Biochemist: The target is a bacterial arsenite methyltransferase: MAGFFNPEDIIKELELREDMSAAEFGSGAGIFAILLAKKLRLGKVYGLDIQEEKLSSLKNRAALEKVLNIETILCDLEAVKGSALPNNSIDVILICNVLFQAENKSAIIIEAKRVVKPGGQVLIIDWKDGASFGPKEGKISPEQVKKIAMEAGLTLKKEIDAGSYHYGLLFTE

The starting minibinder is: LADRLTWNVVREMAERDGLSFEEFMDMYKDQGFQVPDVGPDELLTEEQAQAVLDFYPFFKRLMQQ

Structural biologist: All structures and binding effects here are computed with a model, not measured.

Biochemist: With the starting design as the reference, what does M27L+A51S do?

Structural biologist: Predicted binding stays about level. The binder's M27 rests against target A29, and its A51 against target F133. Leucine and serine only graze those partners, so neither contact seems critical.

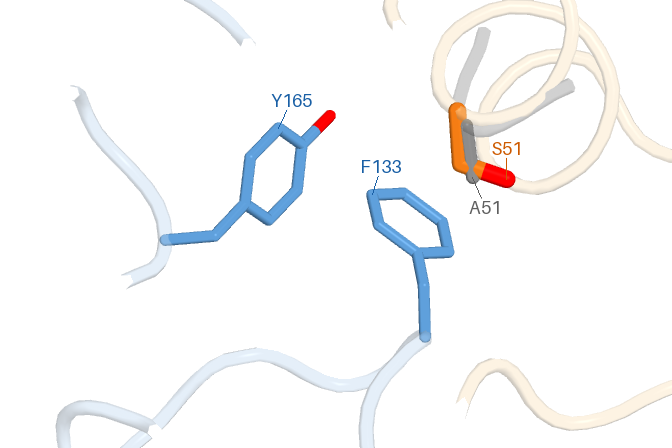
A51S beside target F133 and Y165, with the old side chain gray, the new one orange and target residues blue. Here and below, any dashes link polar atoms that lie close in one sampled model; the description keeps to bonds found in a majority of the models.

Biochemist: And M27V+D30P?

Structural biologist: That mutant is a worse predicted binder. Valine loses target A29, and proline gives up D30's salt bridge to target K54. Proline may also strain helix 2, where both edits sit, but their effects can't be separated.

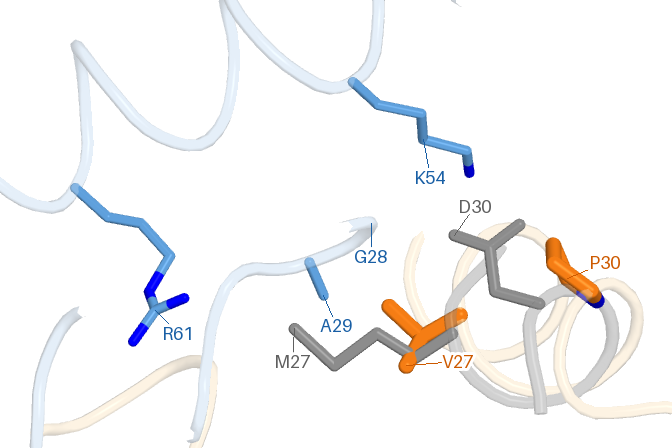
D30P and M27V with target G28, A29, K54 and R61.

Biochemist: What about Q31L+L62A?

Structural biologist: The prediction hardly moves. In helix 2, leucine trades glutamine's side-chain hydrogen bond to target N97 for packing, keeping the backbone bonds to target N97 and W127. In helix 3, alanine still meets target I31 but no longer reaches target R61.

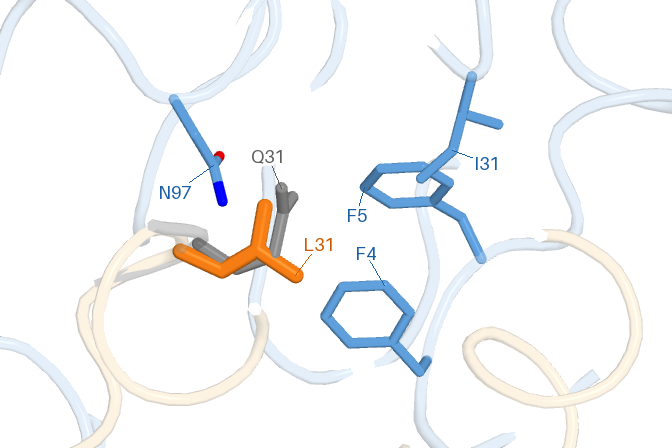
Q31L among target F4, F5, I31 and N97.

Biochemist: How does L1M fare?

Structural biologist: It is a comparable predicted binder. Neither side chain at the binder's N-terminus makes lasting contact with the target.

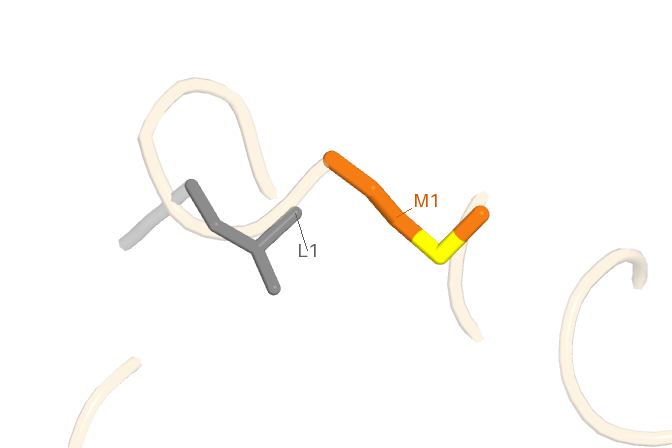
L1M, with the old binder laid onto the new pose and no target residue close enough to draw.

Biochemist: And Q34E+Q64N?

Structural biologist: This gives a worse predicted binder. From a binder loop, Q34 hydrogen-bonds to the backbone of target S132, F133 and G134. Glutamate exchanges that network for a salt bridge to target K136, apparently a poor trade. Binder position 64 has no stable contact either way, making Q34E the likelier cause.

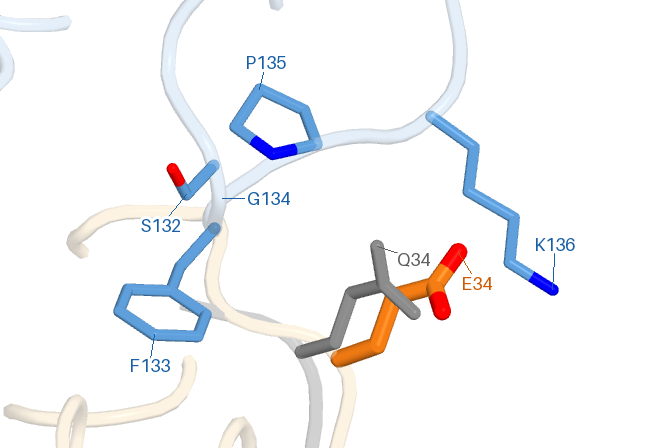
Q34E against the target loop from S132 to K136.

Biochemist: What happens with M27E+L62Y?

Structural biologist: It is a better predicted binder and becomes the reference. Glutamate replaces methionine's contact with target A29 by a salt bridge to target K54. Tyrosine stays against target I31 and reaches further, laying its ring on target P7 and hydrogen-bonding to target N6. Either edit could be responsible.

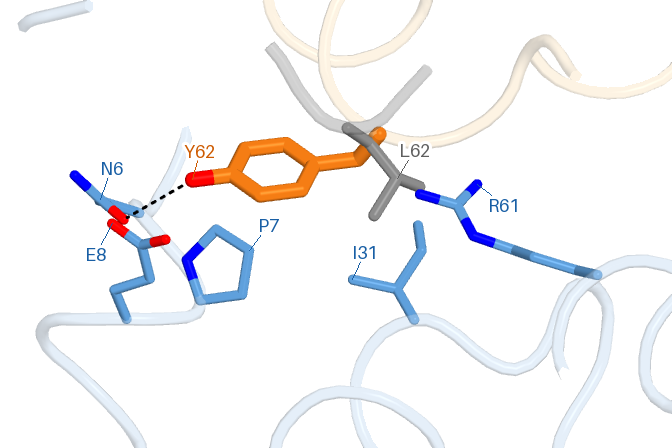
L62Y with target N6, P7, E8, I31 and R61.

Biochemist: And the reversal Y62L?

Structural biologist: Predicted binding is essentially unchanged, so the reference keeps Y62. Leucine loses the target's N6 and P7 but nestles against its A29, I31 and R61. Since this mutant retains E27, M27E probably supplies much of the preceding gain.

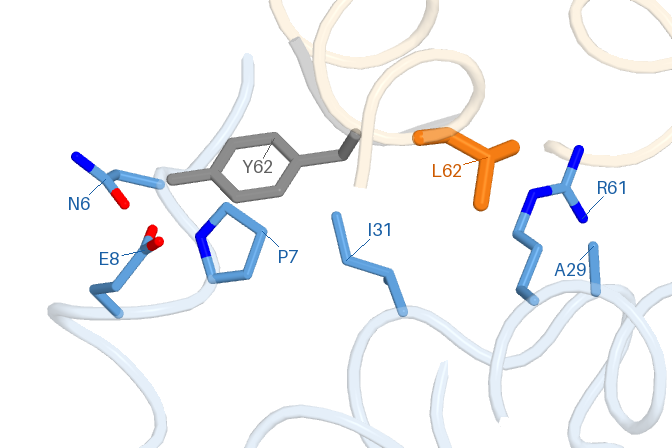
Y62L near target N6, P7, A29, I31 and R61.

Biochemist: What does Q31H+D54H do?

Structural biologist: The result is a far worse predicted binder. H31 touches target F4 but loses both hydrogen bonds to target N97. In helix 3, H54 still hydrogen-bonds to target Y165, though without aspartate's packing or negative charge. The rings may fit poorly at either site.

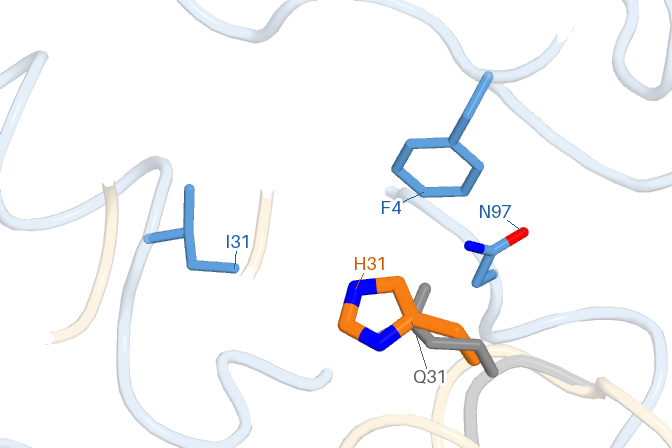
Q31H beside target F4, I31 and N97.

Biochemist: And Q34K?

Structural biologist: Lysine makes a worse predicted binder. It preserves most of glutamine's contacts but drops the hydrogen bond to the backbone of target G134. It also brings a positive charge beside target K136, which may add to the cost.

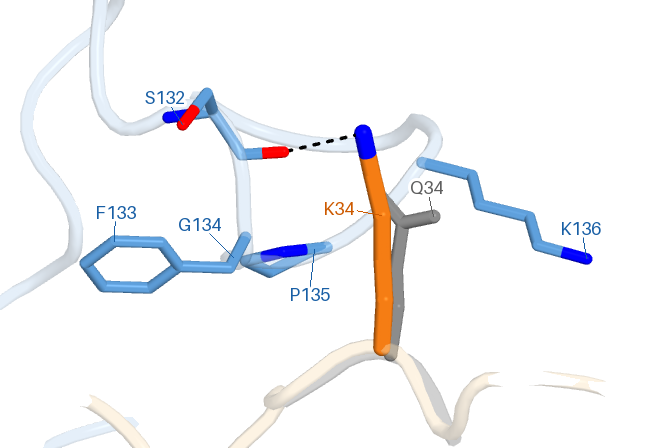
Q34K alongside target S132, F133, G134 and K136.

Biochemist: How about Q31I?

Structural biologist: This is a better predicted binder, carried forward as the reference. Isoleucine surrenders the side-chain hydrogen bond to target N97 and instead presses against that residue and target F4, with both backbone bonds intact. An aliphatic group seems to suit this spot beside an aromatic ring, consistent with leucine being tolerated earlier.

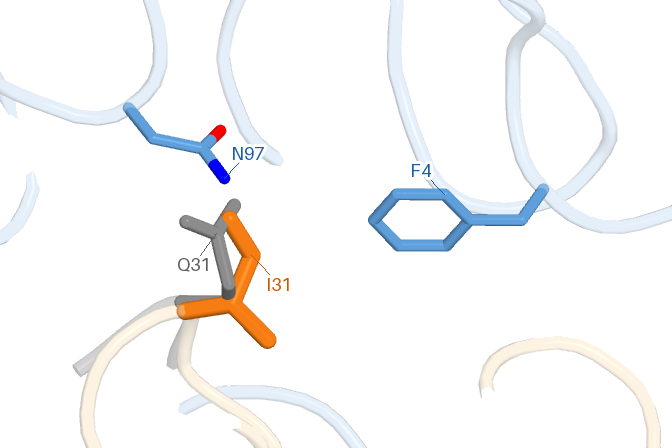
Q31I with target F4 and N97.

Biochemist: What comes of D54L+Y62R?

Structural biologist: A far worse predicted binder, with a placement too uncertain to read contacts from. Leucine's side chain cannot reproduce D54's hydrogen bond to target Y165, and arginine replaces a ring that lies on target P7 and I31. Either loss might matter.

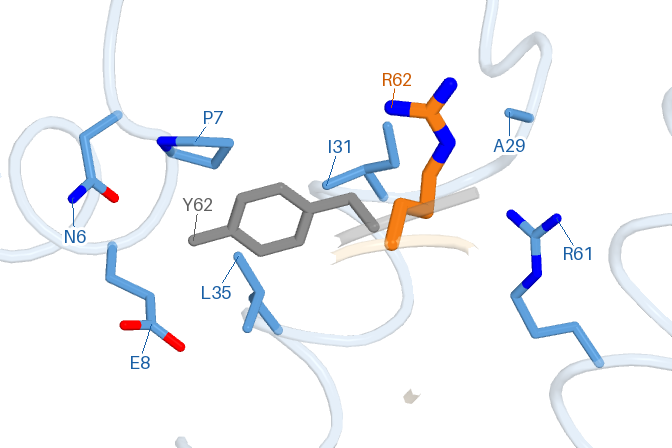
Y62R laid onto the earlier design's pose, near target N6, P7, I31 and R61.

Biochemist: And E27Y+F33I?

Structural biologist: It is a far worse predicted binder, and the pose shifts. The binder's loop residue F33 sits among target F4, W127 and Y165, whereas isoleucine leaves all three for target F133. Y27 meets target A29, replacing a glutamate that only brushes target K54 in this reference. I suspect the lost aromatic cluster, though the pair cannot establish that.

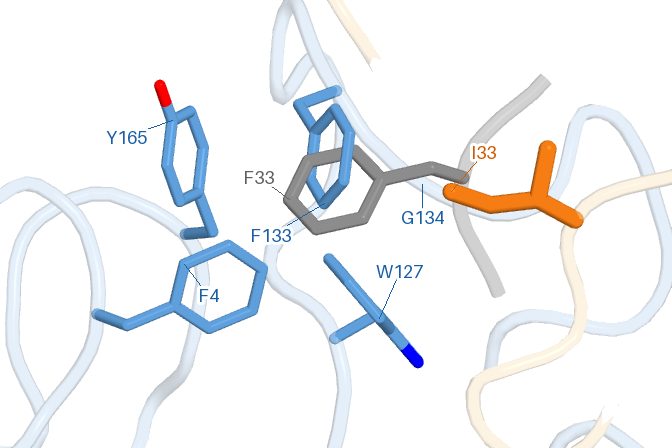
F33I with target F4, W127, F133 and Y165.

Biochemist: What about D54N+Q65M?

Structural biologist: These yield a far worse predicted binder. Asparagine keeps the hydrogen bond to target Y165 but shifts its packing to target G3, while the terminal methionine gains target I34 and L35. Elsewhere, hydrogen bonds to target N97 and N6 disappear. Aspartate's charge may matter, but the contacts don't clearly explain so large a drop.

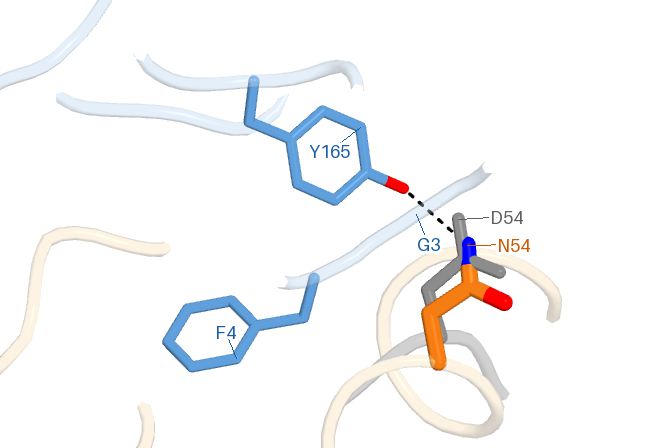
D54N beside target G3, F4 and Y165.

Biochemist: And Q34I+Y62H?

Structural biologist: That too is a far worse predicted binder. Isoleucine keeps the backbone pairing with target F133, but has no amide to bond with target G134. Histidine holds target I31 while losing target N6 and P7. Because Y62L sheds those two contacts harmlessly, Q34I is the stronger suspect.

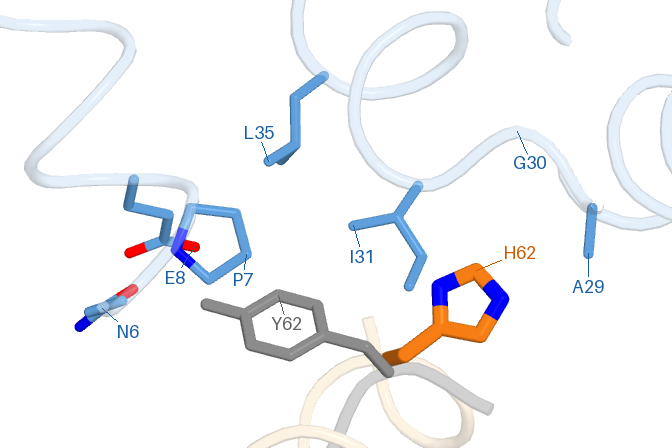
Y62H near target N6, P7, A29 and I31.

Biochemist: How does E27D+F33I turn out?

Structural biologist: As a far worse predicted binder, without a reliable bound arrangement. Aspartate retains the charge at binder position 27 on a shorter arm, while isoleucine again removes the ring facing target F4, W127 and Y165. That removal seems the likelier problem.

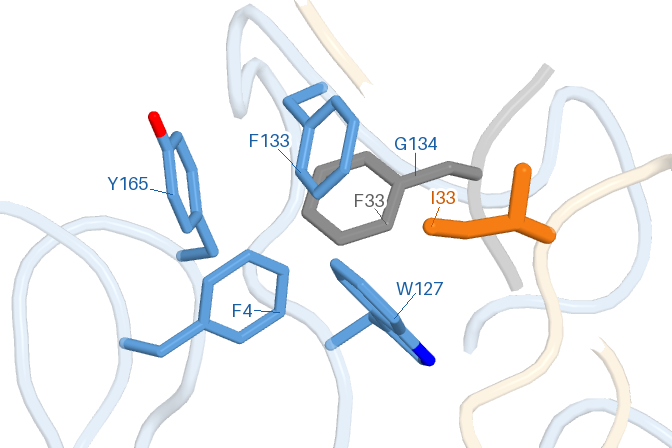
F33I shown with target F4, W127, F133, G134 and Y165.

Biochemist: And F33V?

Structural biologist: This edit alone makes a far worse predicted binder. Valine touches target W127 and F133 but misses target F4 and Y165, and binder D54 also stops packing against the latter. A small branched side chain apparently cannot span this aromatic site as phenylalanine does, despite being hydrophobic.

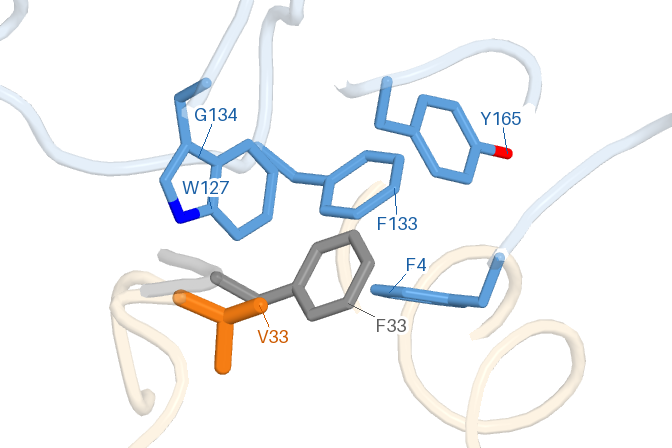
F33V among target F4, W127, F133 and Y165.

Biochemist: What about F33V+E47Y?

Structural biologist: Again the mutant is a far worse predicted binder than the reference. Valine shows the same losses. In helix 3, tyrosine leans on target F133 just as glutamate does, offering no evident compensation.

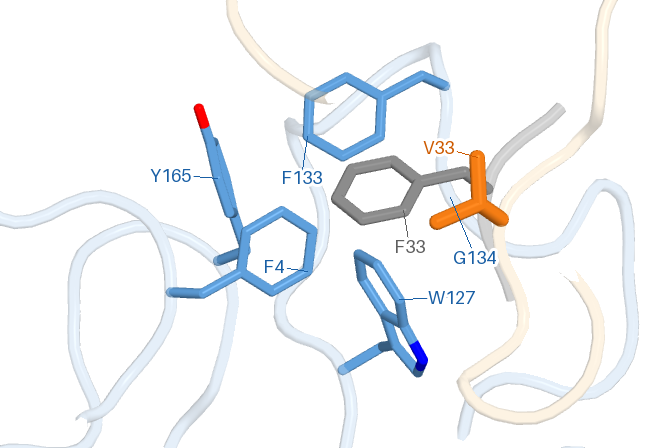
F33V with target F4, W127, F133, G134 and Y165.

Biochemist: And D26E+T45E?

Structural biologist: The pair gives a better predicted binder, which becomes the reference. Binder position 26, in helix 2, has no persistent target contact before or after. Loop residue E45 reaches target F133, which the shorter threonine does not. Binder A51 also gains target Y165, while binder I31 loses its backbone bond to target N97. The added packing may explain the gain, but neither edit is isolated.

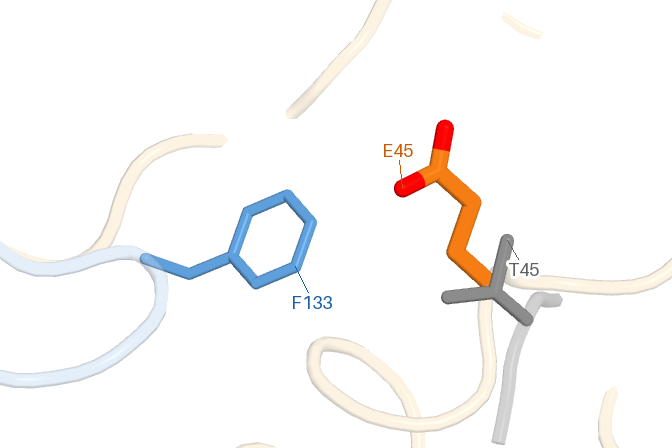
T45E beside target F133.

Biochemist: Which design is best overall?

Structural biologist: The one carrying D26E+M27E+Q31I+T45E+L62Y. It is a far better predicted binder than the start, with a confidently modelled interface: LADRLTWNVVREMAERDGLSFEEFMEEYKDIGFQVPDVGPDELLEEEQAQAVLDFYPFFKRYMQQ

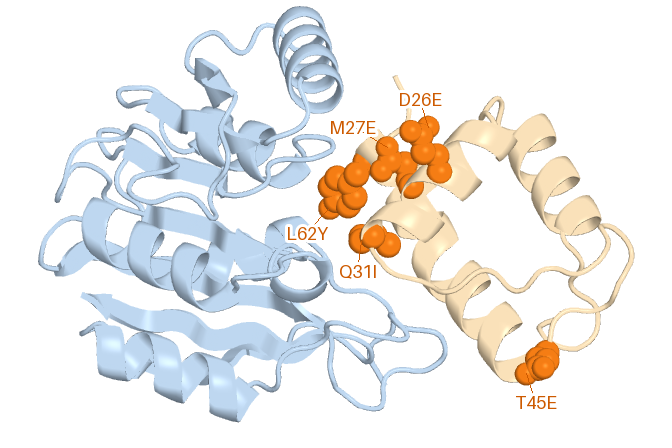
The final complex, with the target pale blue, the binder pale orange and side chains that differ from the start as orange spheres.

Biochemist: So what does this target want from a binder?

Structural biologist: The predictions favor a hydrophobic center, with binder F33 against target F4, W127 and Y165, and binder I31, F55 and F58 also covering target F4. Beside it, they favor binder Q34, whose neutral amide bonds to the target's loop backbone, while binder E45, E47 and Q48 gather around target F133.

Around that center, they favor acidic binder residues at 27 and 30 near target K54, and binder D54 against target Y165, although that evidence comes largely from paired edits. Binder position 62 accepts tyrosine or leucine against target I31.

They argue most clearly against shrinking binder F33 to a branched aliphatic residue or replacing binder Q34, even to gain a salt bridge. With less certainty, they also disfavor proline at binder position 30, histidine at 31 and losing the aspartate at 54.